User: A phenylalanine sits among the leucines and alanines of a helical site on my target, a leucine rich repeat variant from Actinomycetes. How does this minibinder meet it?

Target: MRTSRTHHTSPTELRKRAWRSLIDGLAVHADDEDPAVRALAARDPKVPPAAVEGLTRDPDPAVRAAFARHPSLPPSRLAELLDDEELVHHAAANPALPAPAFRALVSTCAGSDDGE

Starting binder: SRIERLLRRLEKASRRNIRQLRRQLARVRRRIRRARSEEERRELEREERELKKQLRQQKEAYKETKRLL

A model of the two together, with the target as the first chain:
């Protein structure tokens, strides 16, 4: 018999599922009055790209830094942040920049950059 | 061109980030050697793993940027 019980999932796997569920719920806090709570929402990878972009303009610098590093930051906003003296180092550390995402950014700029 | 400007900015920022991460990693490693409890040691080792991940990611971005320049 396959281990057909739902609990044949190991205790470690159950903790991982609980953790994933908690993280997935953090996006609702992106509008919180407390900037520390808004910054916590950056842990949720499912924050909509438009919200991520808006939060890079948040009045609180810790929120701006957190969302400059968010994997769902739109490529056009990421490129703008590379010119931003405050946020450039956070934008450069964005996990979307390693190989695949970086090539997409370069391809997007190459296709639209005819201003030379 | 705009592409070349972006790549040069990314190269500069990545290089600076790598230096900062290496400095932070060295500090965390010294604190691990001096940890007073197993709980403190485990917390510091978690920080070390995160910094190593960030350093790998930043080095990868730096190498790709240099390759494209």
């Amino acid at each position: 018999m396959r281990t057909s019980r739902t609990h044949h999932t190991s205790p470690t796997e159950l903790r991982k599922r609980a953790w994933r569920s908690l993280i997935d719920g953090l996006a609702v806090h992106a509008d919180d009055e407390d900037p520390a709570v808004r910054a916590l929402a950056a842990r949720d990878p499912k924050v909509p790209p438009a919200a991520v972009e808006g939060l890079t303009r948040d009045p609180d610098p810790a929120v701006r830094a957190a969302f400059a590093r968010h994997p769902s930051l739109p490529p056009s906003r990421l490129a703008e942040l590379l010119d931003d003296e405050e946020l450039v180092h956070h934008a450069a550390a964005n996990p979307a920049l390693p190989a695949p995402a970086f090539r997409a950014l370069v391809s997007t700029c190459a296709g639209s950059d005819d201003g030379e | 061109s705009r592409i070349e400007r972006l790549l040069r900015r990314l190269e500069k920022a990545s290089r600076r980030n790598i230096r900062q991460l290496r400095r932070q990693l060295a500090r965390v490693r010294r604190r691990i050697r001096r940890a007073r409890s197993e709980e403190e040691r485990r917390e510091l080792e978690r920080e070390e793993r995160e910094l190593k991940k960030q350093l790998r990611q930043q080095k990868e971005a730096y190498k790709e940027t240099k390759r494209l320049l």

Model: That is the target's F102, touched by the binder's L7 and L10 on helix 1 and E64 and L68 on helix 2. Nearby, binder R5 and R9 form salt bridges with target D83. Throughout, residues numbered up to 69 are the binder's, and higher ones are the target's. All structures and binding verdicts here come from computation, not experiment.

User: What does a candidate with L7Q, A13K, Q57E and E60R do?

Model: It is predicted to bind worse than the start, with no reliable pose. Glutamine replaces a leucine that lay against F102, and lysine needs room where A13 grazed V88, H89 and A92. Either could be responsible.

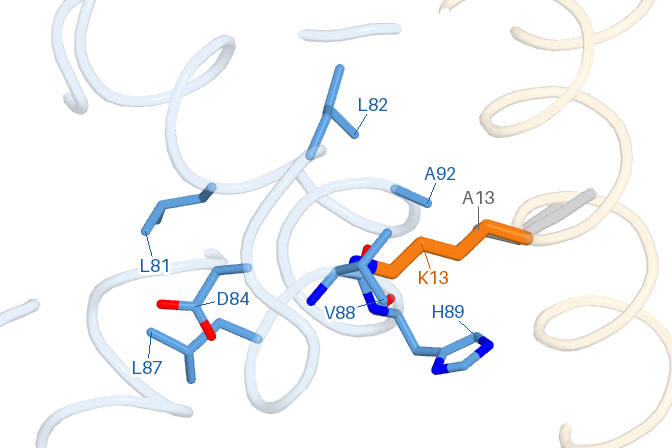
A13K overlaid on the earlier pose near V88, H89 and A92, with the old side chain gray, the new one orange and target residues blue. In every panel, a dashed line is a polar contact in that particular model; some don't hold up in repeat predictions, and the text doesn't count them.

User: And R41K, R46F and A61T?

Model: This candidate is predicted to bind much better and becomes the incumbent. T61 reaches L97, where alanine had no lasting contact, and A13 settles against V88. Positions 41 and 46 stay off the target. Threonine's extra bulk may fill a gap, though no candidate tests it alone.

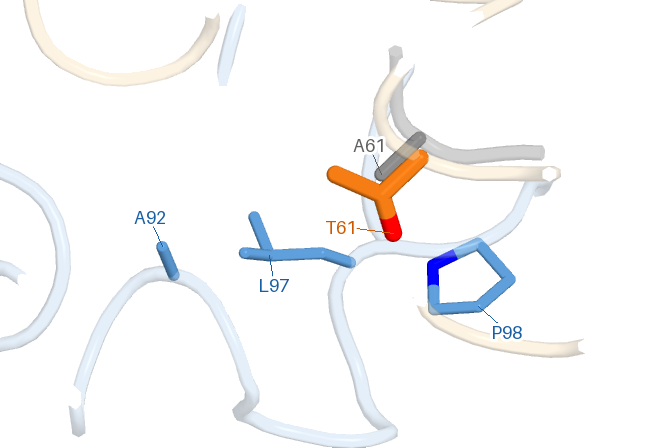
A61T beside A92, L97 and P98.

User: What about adding R16K, N17D and L68T?

Model: Predicted binding is much worse, and no dependable pose emerges. R16 rested on H89, L68 on F102, and N17 hydrogen-bonded to the H89 backbone. Aspartate lacks asparagine's hydrogen-bond donor, which is one possible cause.

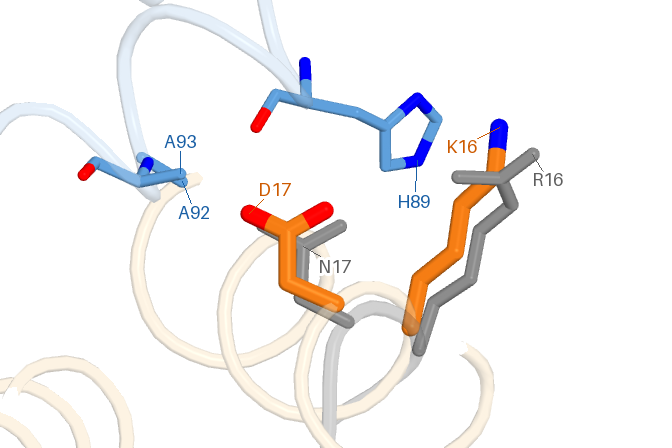
N17D and R16K overlaid on the earlier pose near H89, A92 and A93.

User: How do R2K, L10Y, S14A and E64S fare?

Model: They too are predicted to bind much worse, leaving the pose uncertain. L10 nestled among L82, A92, L97 and F102, where a larger tyrosine with a polar tip may not fit. The other replaced residues had little or no contact.

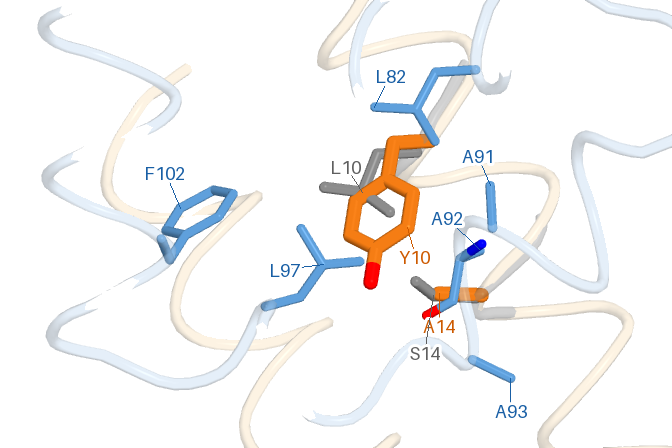
L10Y and S14A overlaid on the earlier pose near L82, A92, L97 and F102.

User: What happens with I3L alone?

Model: It is predicted to bind better, so it joins the incumbent. Leucine keeps isoleucine's contact with C109 and adds V106, while L6 gains L82. Branching farther from the backbone seems to suit this nonpolar patch. Binder R67 also no longer sits near the like-charged R103.

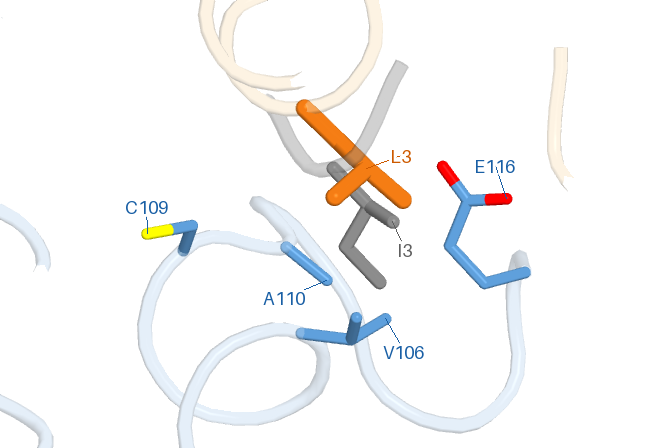
I3L beside V106, C109 and A110.

User: And L6I, R16Y, R42A and L68A?

Model: The set is predicted to bind better, and all four swaps carry forward. I6 still touches L82 and C109, Y16 still rests on H89, A68 still meets F102, and position 42 stays clear of the target. With the same partners as before, the contacts don't explain the gain.

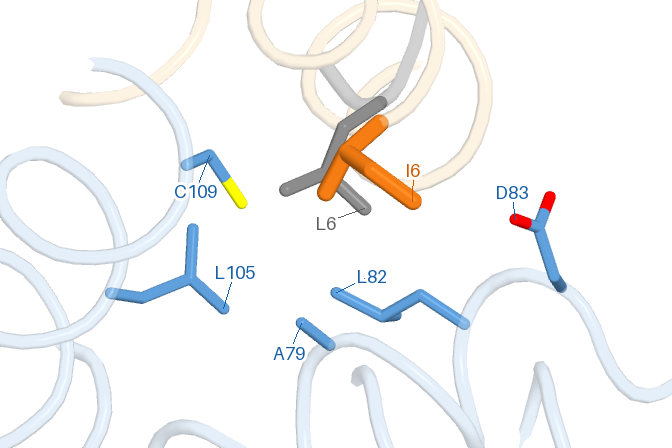
L6I beside L82, L105 and C109.

User: What do R5L, S14H and N17D do?

Model: The candidate is predicted to bind much worse, with no trustworthy pose. Leucine cannot make R5's salt bridge to D83, and histidine adds bulk near A92. N17D again coincides with a lost pose, suggesting the bond to H89 matters, but again it has company.

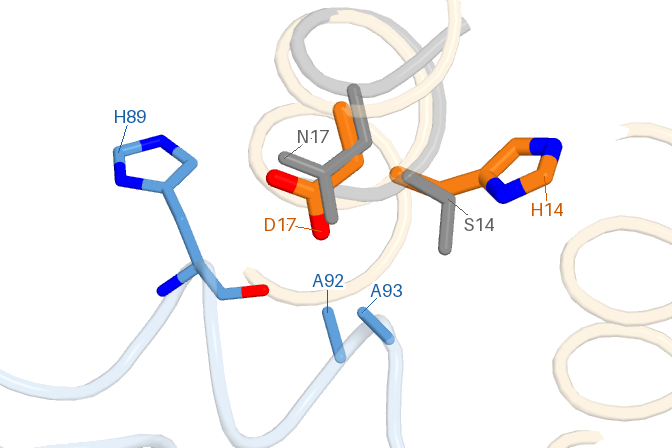
N17D and S14H overlaid on the earlier pose near H89, A92 and A93.

User: How about I6L, L7F, Q58M and E60D?

Model: Much worse binding is predicted. L6 touches A79 instead of L82 and C109. F7 reaches both F102 and R103, but L10 loses F102. M58 trades a hydrogen bond to the A92 backbone for packing on A92 and A93, and the shorter D60 leaves P98. Leucine served at position 6 earlier, so the combination may be at fault.

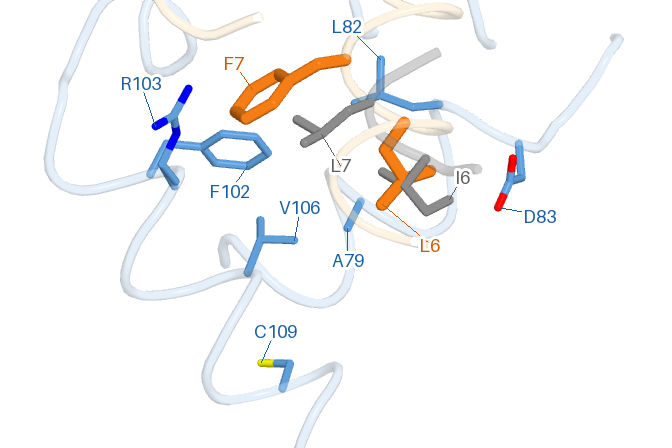
I6L and L7F near A79, L82, F102 and R103.

User: What comes of L7R, R9G and E64Q?

Model: These are predicted to bind much worse. R7 gives up F102, and Q64 moves from F102 to P98. Glycine forfeits R9's salt bridge to D83, its hydrogen bond to the L82 backbone and its packing on both. It may also loosen the helix.

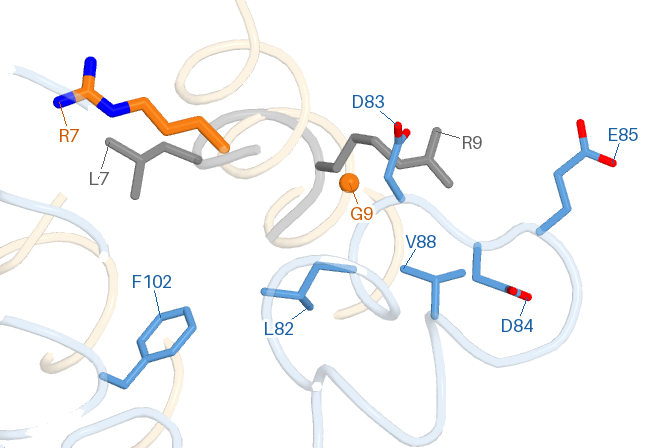
R9G and L7R near L82, D83, V88 and F102.

User: And R5H, R9F and E64D?

Model: Again the prediction is much worse binding, this time without a credible pose. Both arginines that paired with D83 are gone, probably leaving its charge unanswered, and the side chain that reached F102 from position 64 is shortened.

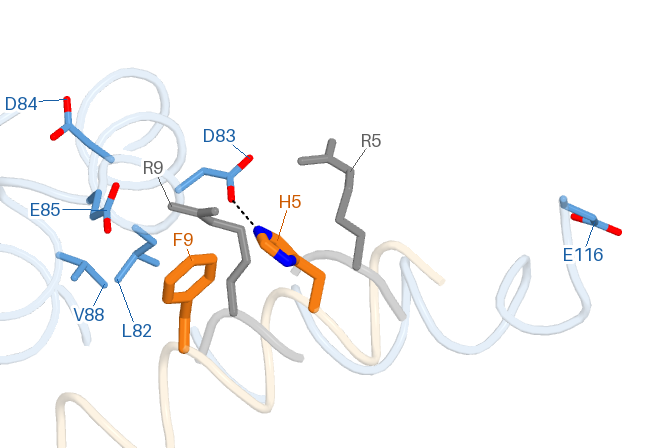
R9F and R5H overlaid on the earlier pose near L82, D83 and E85.

User: What does R9W do by itself?

Model: It is predicted to bind much worse, and the pose becomes unreliable. This isolates position 9. Tryptophan offers bulk, but apparently cannot stand in for a flexible, positive side chain that engages both D83 and the L82 backbone.

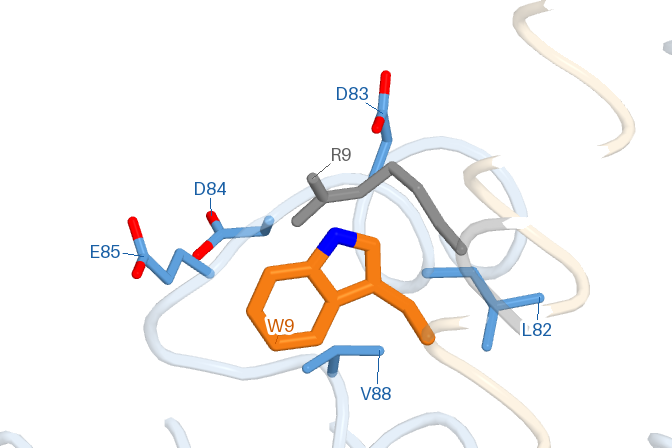
R9W overlaid on the earlier pose near L82, D83 and V88.

User: How do S1K, E64F and T65L turn out?

Model: This candidate is predicted to bind much worse. F64 touches P98 as well as F102, but K1 and L65 have no lasting partners, and both I6 and R9 lose L82. The added ring may come at the expense of helix 1's fit.

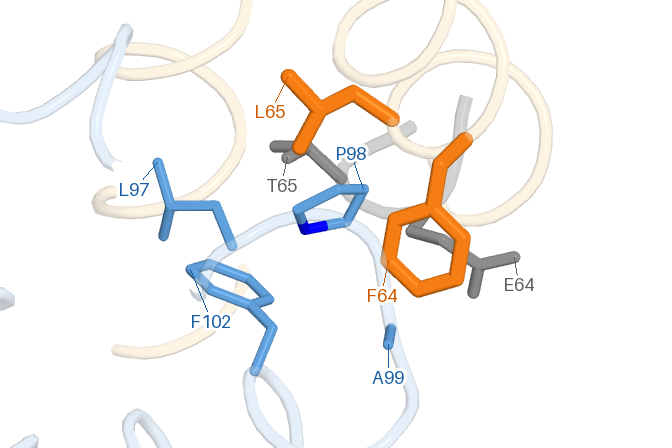
E64F and T65L near L97, P98 and F102.

User: What about R5K, S14F, E64V and T65M?

Model: Predicted binding is much worse here too. F14 gains packing on A92 and M65 on F102, while V64 and L7 leave F102, and I6 loses L82 and C109. K5 drops the salt bridge to D83, although R2 picks one up. The new contacts apparently don't repay the lost ones.

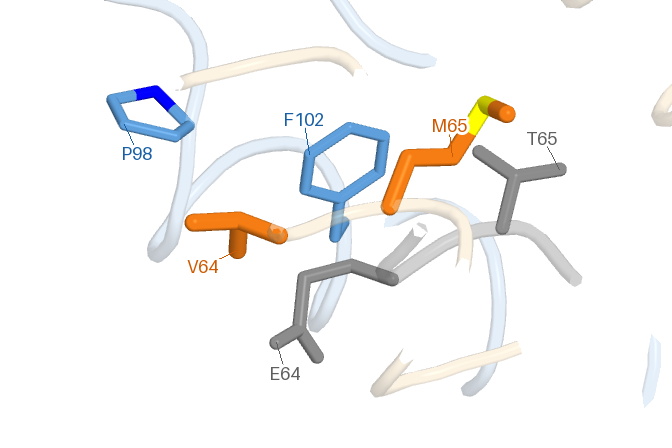
E64V and T65M near P98 and F102.

User: And L3Y alone?

Model: It is predicted to bind worse. Tyrosine keeps V106 but loses C109, and R9 stops packing against L82. A flat ring seems a poorer match for this patch than leucine.

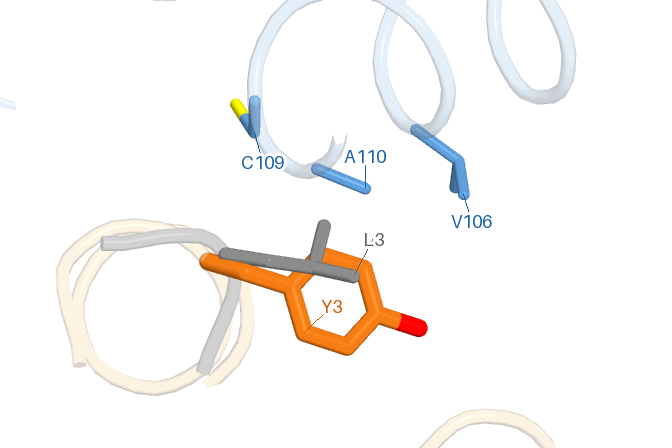
L3Y beside V106, C109 and A110.

User: What does L10I do?

Model: That single swap is predicted to bind much worse. Isoleucine keeps L82 and gains L97, but loses A92 and F102. The pose shifts, taking L3 off V106 and C109, and I6 off L82. The two side chains are isomers, so shape probably makes the difference.

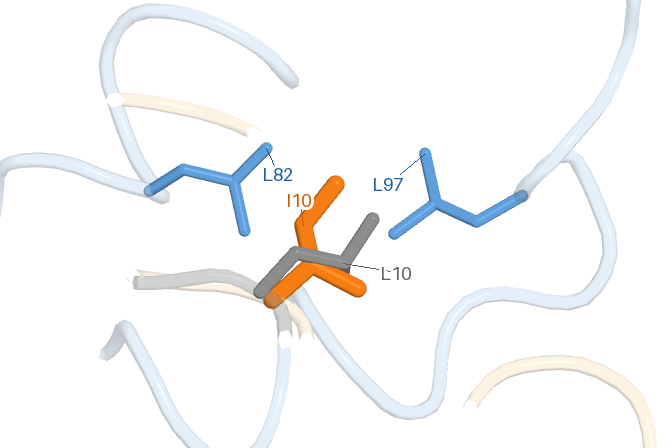
L10I near L82 and L97, with the old binder overlaid on the new pose.

User: How about L3F, L7Y, R9K and S14A?

Model: The candidate is predicted to bind worse. F3, like tyrosine, touches V106 but misses C109. K9 keeps the salt bridge to D83 but not the contacts with L82. Y7 stays on F102 and A14 still skims A92, yet the pose moves and L10 loses F102. No one swap can be singled out.

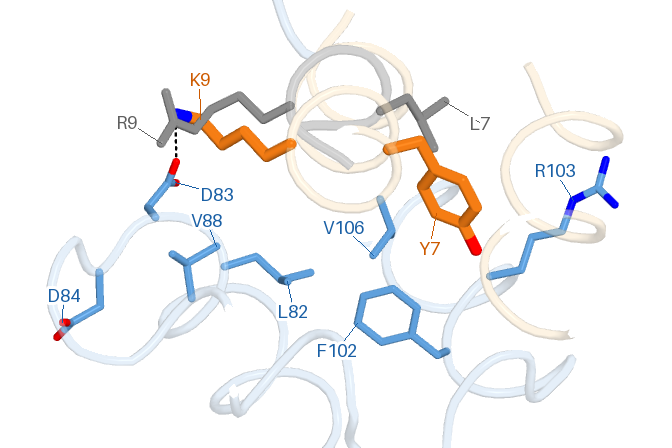
R9K and L7Y near L82, D83 and F102.

User: Which design comes out best?

Model: The incumbent carrying I3L, L6I, R16Y, R41K, R42A, R46F, A61T and L68A. It is predicted to bind much better than the start, and its modelled interface is confident.

Final binder: SRLERILRRLEKASRYNIRQLRRQLARVRRRIRRARSEEEKAELEFEERELKKQLRQQKETYKETKRAL

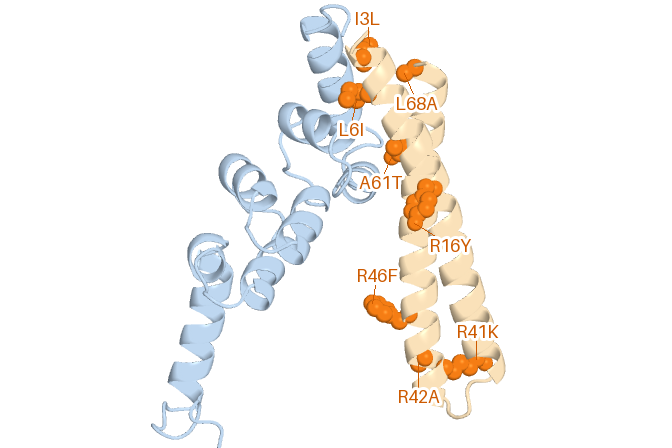
The whole final complex, target pale blue and binder pale orange, with side chains that differ from the start as orange spheres.

User: So what does this target want from a binder?

Model: The predictions favor an aliphatic stripe along helix 1: L3 against V106 and C109, I6 against L82 and C109, L7 against F102, and L10 between L82, A92 and F102. Beside it, they favor arginines facing D83, especially R9, which also bonds to the L82 backbone. Single swaps support the choices at positions 3, 9 and 10.

The rest is less certain, resting on grouped swaps: a small A13 by V88, Y16 on H89, the amides of N17 and Q58 bonding to the H89 and A92 backbones, T61 on L97, and E64 and A68 by F102.

The predictions argue against rings at position 3, replacing R9 or reshaping L10, and more tentatively against polar side chains at 7 and aspartate at 17. They also disfavor new contacts that come with a loss of helix 1's packing.